Nanobody variants against a NUDIX hydrolase

The starting design was a 121-residue nanobody with no reliably modelled position on its target, a NUDIX hydrolase from Pseudomonadota. All structures and effects on binding described here came from computational prediction, not from experiments.

Target sequence: MTPHLILIHKQSTSGRVRFLRFPHGVVGLAPLPAGTTVREDALPTVCAHPAAALQEVSAHLGIPVTNMASEAEFQAWVDSPDGPRQVMLAAFTTIDPPFDAAAAHDCKFIAMTEARGLPATELALMRKVYEYVLG

Starting design: EVQLVESGGGLVQAGGSLRLSCAASGFIDDKWWFDWYRQAPGKQRVVVASIIGRNSTDYSNSVKGRFTISRDNAKNTVYLQMNSLKPEDTAVYYCAALDIIPDDGRINWYWGQGTQVTVSS

The two are predicted to dock like this:
């Protein structure tokens, strides 16, 4: 079972949400396998290691893990050819997105209008994140 | 099945305003993504404004501060208020809606036929 992580930044004053985009898309740290579909229902919780995933992002971007927090209430599951996978959500806790750290590692922060061209599965997951943030 | 029909385009002088409407004829809820795209002659179709839910919006840099996307769920309609129009805004404007079909994960884009906006200098 390989956990996956989406990272966002929500601007406190405007409410604008940005997603961290890796070269392959917004689901980090590795892309979802081909043939993956997004579930609309929840599955029973399987073992996931949000702290480990955050440490990997921290090491990859050079950003202290204390500048990120998991969004533990977010629930997303996908069905991959090798079985179900959980997609976790975390947010940067800084006032502004860490733009320079992202750019130094071929990543960027994208907003809603910049999401076109992402895989169908990632657009479906972004919709779930917006539902979570707005709801 | 959703059908989208744009209206409100026309000829306007630079500095003027227009409001475009996108009427949807089908089930629409707060979870749908709506975009306004535009296509100038000989150019790619590009997104200029997006909305999901009631108030999560975003704009391209070329229209930010001048255009406002909104929705009226009672009328099943999405709007684009365009202020301070420039000749560079001349294009066919398209409404697009995004629905992700839950049972197979496919993305269904729905497009209107477009409405012409012409901004004279």

Residues were numbered sequentially along each chain, not by an antibody scheme.

The first swap was I52W, in the binder's CDR2, and the predicted outcome was a decline in binding. Tryptophan is much bulkier than isoleucine, but neither version had a dependable pose from which to read a cause. The starting design was kept.

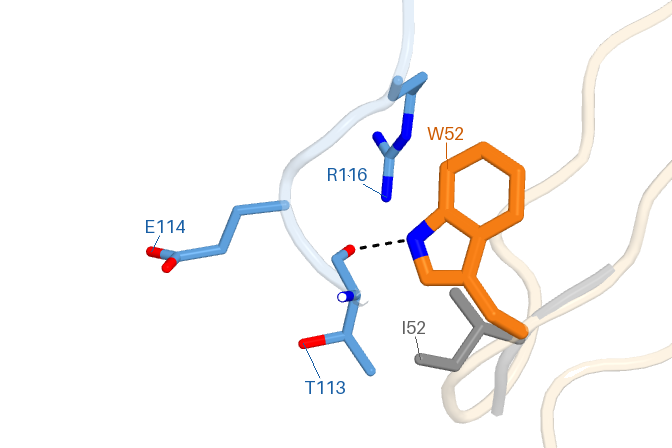
I52W near target Thr113, Glu114 and Arg116, with the old binder laid onto the new pose (old side chain gray, new one orange, target residues blue). The close-ups each come from a single predicted structure, whose polar contacts are dashed; a bond that most other predictions lack is treated as absent in the text.

Following K31D in CDR1, predicted binding was reduced. The swap shortened the side chain and reversed its charge, but with the binder still unplaced, no contact could be blamed. Lys31 stayed.

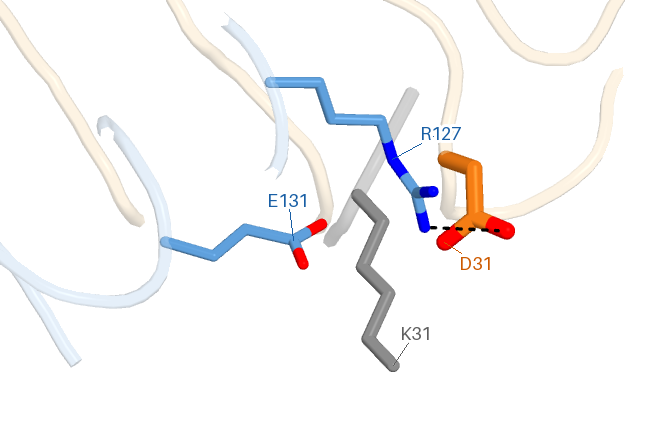
K31D with target Arg127 and Glu131.

The S50Y mutant, in CDR2, was set against the starting design, and its modelled binding was inferior. A large aromatic ring replaced a small polar side chain, and the pose remained too uncertain to interpret. Ser50 was retained.

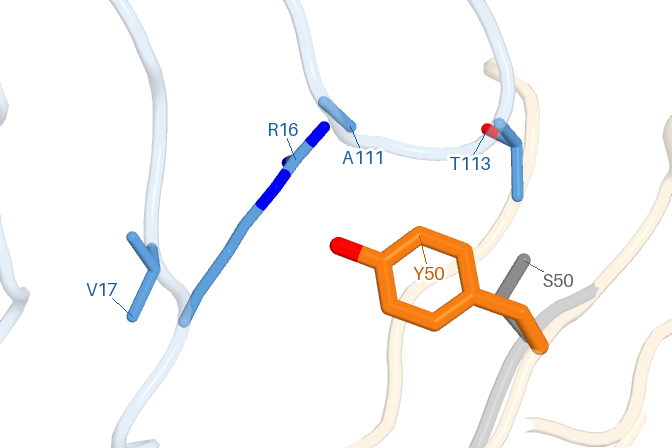
S50Y near target Arg16, Ala111 and Thr113, with the old binder laid onto the new pose.

With G105A applied in CDR3, binding was predicted to be enhanced. The binder now took a definite position, with Ala105 just grazing target Thr36, Thr37, Ala120 and Thr121. Such light contact suggested that the benefit lay in loop shape, since alanine allows fewer backbone conformations than glycine. This mutant became the best design so far.

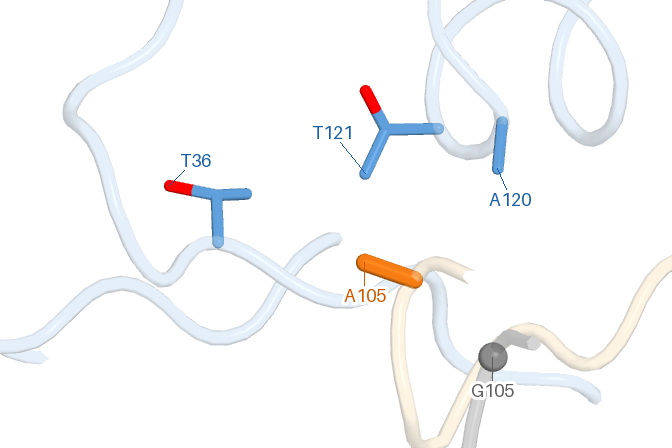
G105A with target Thr36, Ala120 and Thr121.

Next came W33Q in CDR1, and predicted affinity worsened sharply. Trp33 had rested against target Met112, Arg116 and Leu123, and the mutant no longer docked convincingly. Glutamine, smaller and polar, probably could not cover that largely nonpolar surface as the indole ring had. Trp33 stayed.

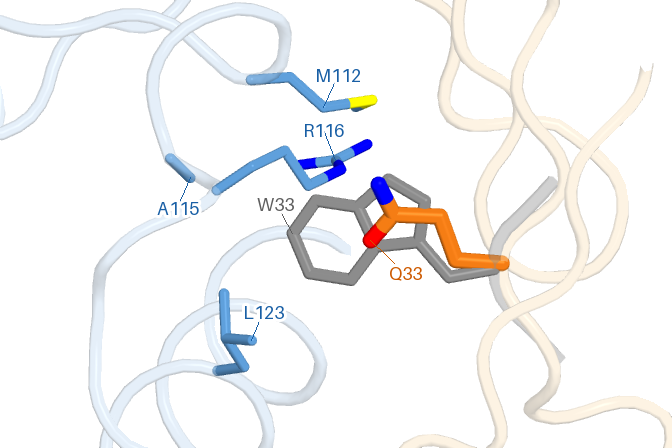
W33Q laid onto the earlier pose, with target Met112, Arg116 and Leu123.

The swap I107F was made in CDR3, and the computed outcome was a steep decline in binding. Ile107 had lain against target Ala120 and Leu123, whereas the mutant had no trustworthy placement. Both side chains are hydrophobic, so the size and shape of the ring were the likelier problem. The swap was dropped.

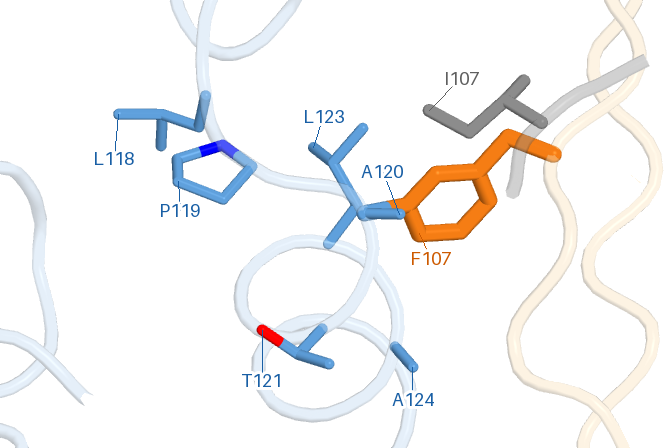
I107F with target Pro119, Ala120, Leu123 and Ala124.

Following D58I in CDR2, predicted binding was greatly reduced. Asp58 had formed a salt bridge with target Arg16 and nestled against target Met112 and Thr113, hydrogen bonding to their backbone and to the threonine side chain. Isoleucine can make none of these polar links, which plausibly explained why the pose became uncertain. Asp58 was kept.

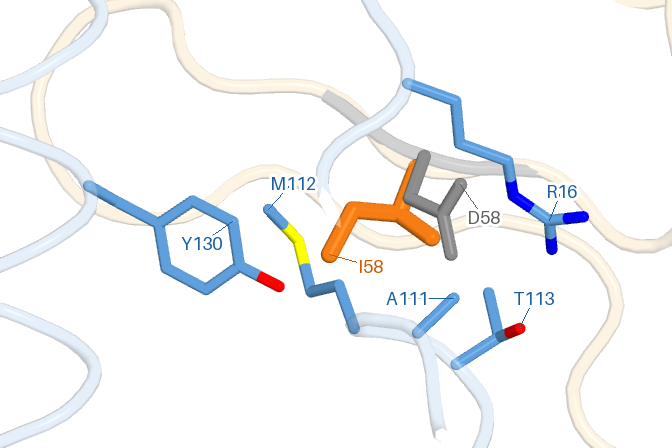
D58I laid onto the earlier pose, with target Arg16, Met112 and Thr113.

The D103S mutant, in CDR3, was set against the best design so far, and its modelled binding was superior. Asp103 had brushed target Thr37, and serine added only a faint touch on Val38. More happened nearby: binder Pro102 gained a main-chain hydrogen bond with target Val38 and contact with Ala124, while the backbone of binder Ile100 bonded to target Arg127. A small, neutral residue may have let the loop settle closer. D103S was carried forward with G105A.

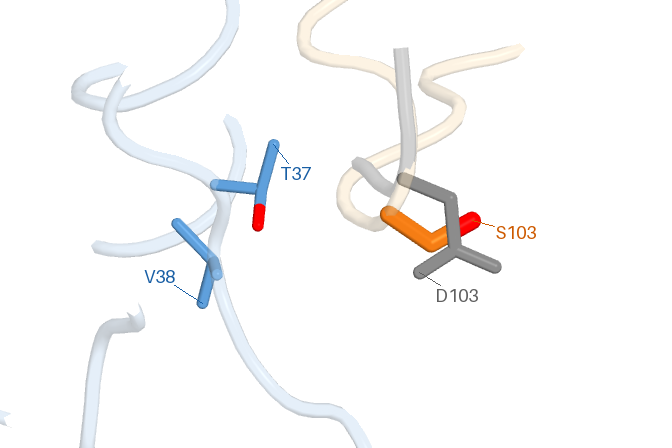
D103S with target Thr37 and Val38.

With A105R applied, binding was expected to be reduced. Arginine pressed on target Gly35, Thr36 and Thr37, where alanine had only skimmed the surface, but binder Pro102 lost its hydrogen bond with target Val38 and its contact with Glu40. The long side chain seemed to shift the loop out of place. Ala105 stayed.

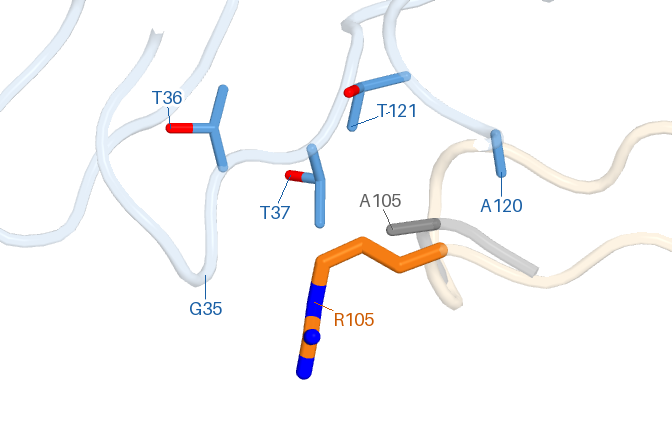
A105R with target Gly35, Thr36 and Thr37.

I52V was logged next, and predicted affinity was roughly maintained. Valine, also branched and hydrophobic, met the same target residues as isoleucine: Met112, Arg127 and Tyr130. Binder Ser56 gained contact with target Tyr130, while binder Pro102 lost contact with target Glu40. With no clear advantage either way, Ile52 remained.

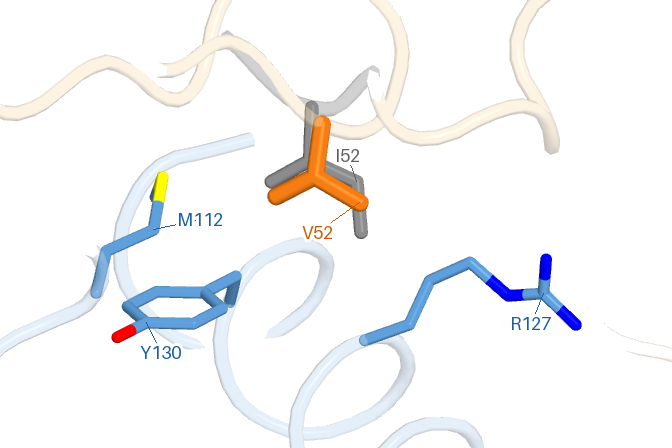
I52V with target Met112, Arg127 and Tyr130.

The swap D104E was made in CDR3, and the predicted outcome was an improvement in binding. The side chain kept its charge and grew by a methylene group. Both versions made only glancing contact with target Thr37, so the contacts did not explain the gain. D104E joined the best design so far.

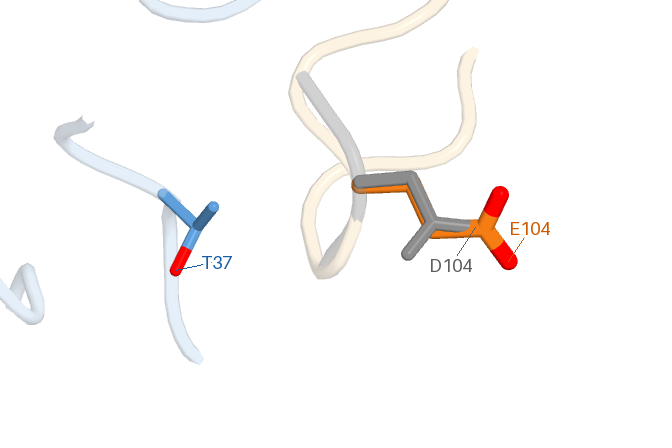
D104E with target Thr37.

Following D58W, computed binding was much reduced, and the binder lost its defined position. As with isoleucine, the salt bridge to target Arg16 and the hydrogen bond acceptors facing Met112 and Thr113 were removed. A larger nonpolar surface was apparently no substitute for the carboxylate. Asp58 stayed.

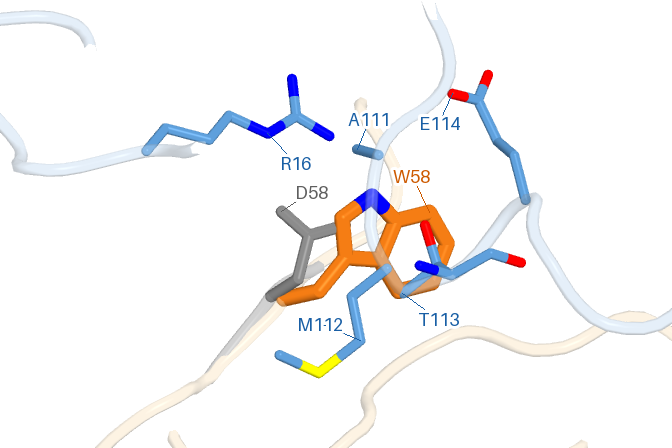
D58W laid onto the earlier pose, with target Arg16, Met112 and Thr113.

The S50K mutant was compared with the best design so far, and its predicted binding was far inferior. Ser50 had sat against target Met112 and hydrogen bonded to Arg116, while the mutant could not be placed reliably. Lysine probably crowded this spot and brought a positive charge close to the arginine. It was discarded.

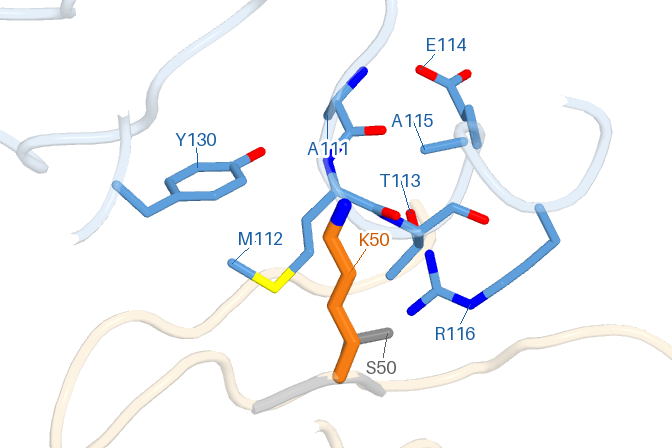
S50K laid onto the earlier pose, with target Met112, Thr113 and Arg116.

With S103Y applied, binding was predicted to be reduced. Tyrosine touched target Thr37 and Val38 as lightly as serine had. Binder Ile107 gained contact with target Leu123, but binder Pro102 came away from target Ala124, suggesting that the ring nudged the loop while adding little itself. Ser103 was retained.

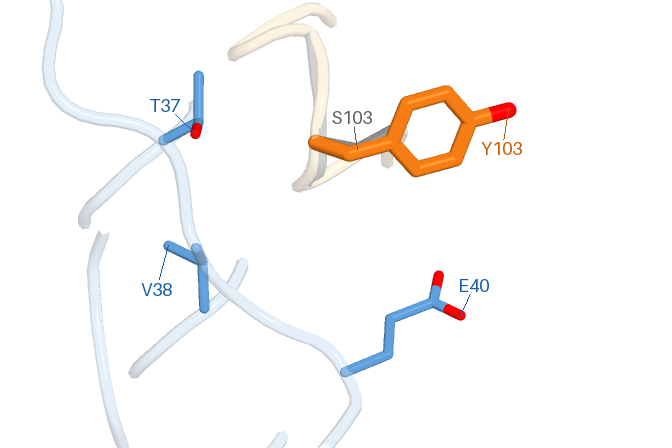
S103Y with target Thr37, Val38 and Glu40.

P102H followed in CDR3, and modelled affinity worsened greatly. Histidine kept proline's contacts with target Val38, Glu40 and Ala124 and added hydrogen bonds to Glu40 and Arg127, but lost the main-chain bond to Val38. Although binder Trp33 gained contact with target Ala115, the salt bridge from binder Lys31 to target Glu131 disappeared, as did the backbone bonds from binder Tyr59 and Ile100 to target Arg16 and Arg127, respectively. Proline's rigid ring may have held a loop shape on which the wider interface depended. Pro102 stayed.

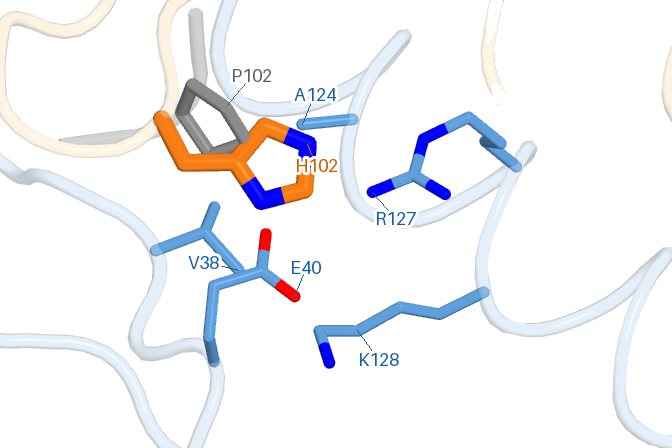
P102H with target Val38, Glu40, Ala124 and Arg127.

The swap P102I was made, and the predicted outcome was a decline in binding. Isoleucine lay against target Val38, Glu40, Arg127 and Lys128, but gave up Ala124 and the main-chain bond to Val38. Binder Lys31 lost its hold on target Arg127, and its salt bridge with Glu131 became a simple contact. New packing by binder Trp33 and Ala105 did not compensate, again pointing to a role for proline's backbone geometry. The swap was dropped.

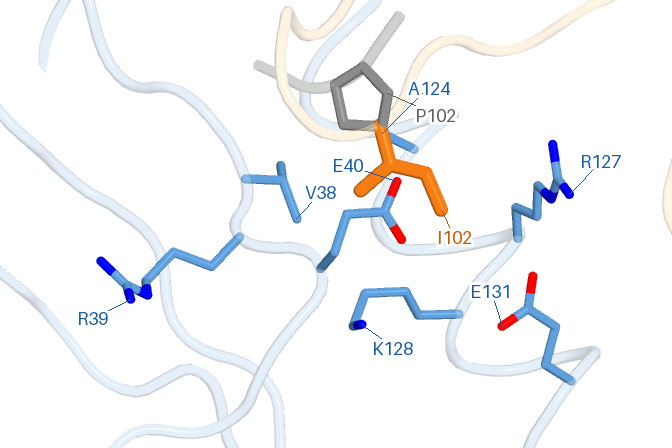
P102I with target Val38, Glu40, Arg127 and Lys128.

Following D35L in CDR1, predicted binding was severely reduced. Asp35 had formed a salt bridge with target Arg116, and the mutant had no clear binding mode. Leucine is similarly branched but uncharged, so the lost charge pairing was the likely cause. Asp35 was kept.

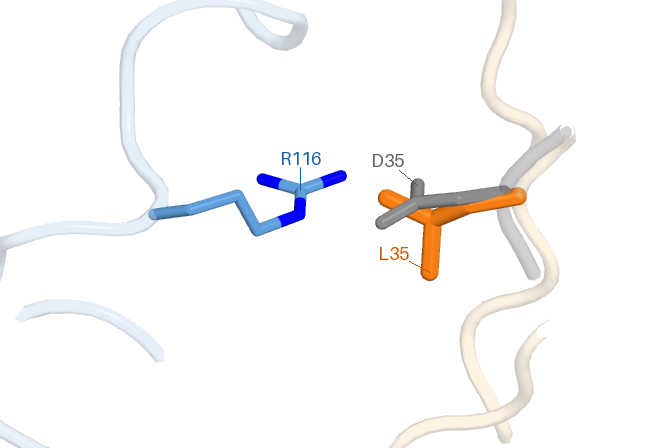
D35L laid onto the earlier pose, with target Arg116.

The S56I mutant, in CDR2, was set against the best design so far, and its computed binding was superior. Ser56 had scarcely reached target Met112, Tyr130 and Leu134, whereas isoleucine fitted against Tyr130, Glu131 and Leu134. Its larger hydrophobic side chain presumably covered nonpolar surface on this helix that serine had left open. S56I was kept.

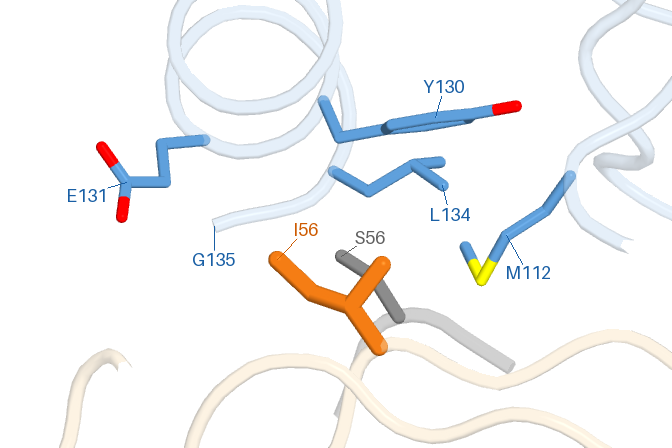
S56I with target Tyr130, Glu131 and Leu134.

The best design overall carried S56I/D103S/D104E/G105A. It was predicted to bind far better than the starting design, with a confidently modelled interface.

Final design: EVQLVESGGGLVQAGGSLRLSCAASGFIDDKWWFDWYRQAPGKQRVVVASIIGRNITDYSNSVKGRFTISRDNAKNTVYLQMNSLKPEDTAVYYCAALDIIPSEARINWYWGQGTQVTVSS

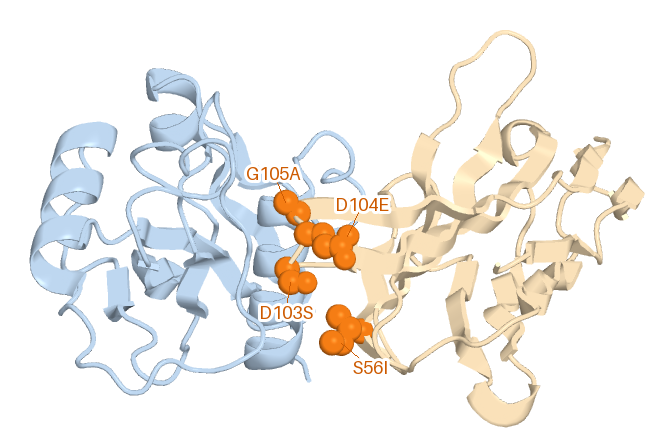
The final complex, with the target pale blue, the binder pale orange and the side chains that differ from the start as orange spheres.

The predictions favored a binder built around target Met112 and the arginines of this site. Binder Asp58 and Asp35 supplied negative charges for target Arg16 and Arg116, respectively, while the binder's broad, aromatic Trp33 and small, polar Ser50 both met target Met112 and Arg116. Branched hydrophobic side chains suited the target's helical surface: isoleucine or valine at binder position 52, and isoleucine at 56 and 107. Binder Lys31 paired with target Glu131, and binder Ile100, which was never varied, lay across target Leu123, Ala124 and Arg127.

In CDR3, the predictions favored proline at 102, small residues at 103 and 105 (serine and alanine) and, for unclear reasons, glutamate over aspartate at 104. They disfavored hydrophobic replacements for the anchoring aspartates, loss of the Trp33 ring, charge reversal at 31, and added bulk at 50, 52, 103, 105 or 107. Extra side-chain contacts did not help predicted binding when they cost the loop its main-chain hydrogen bond to target Val38.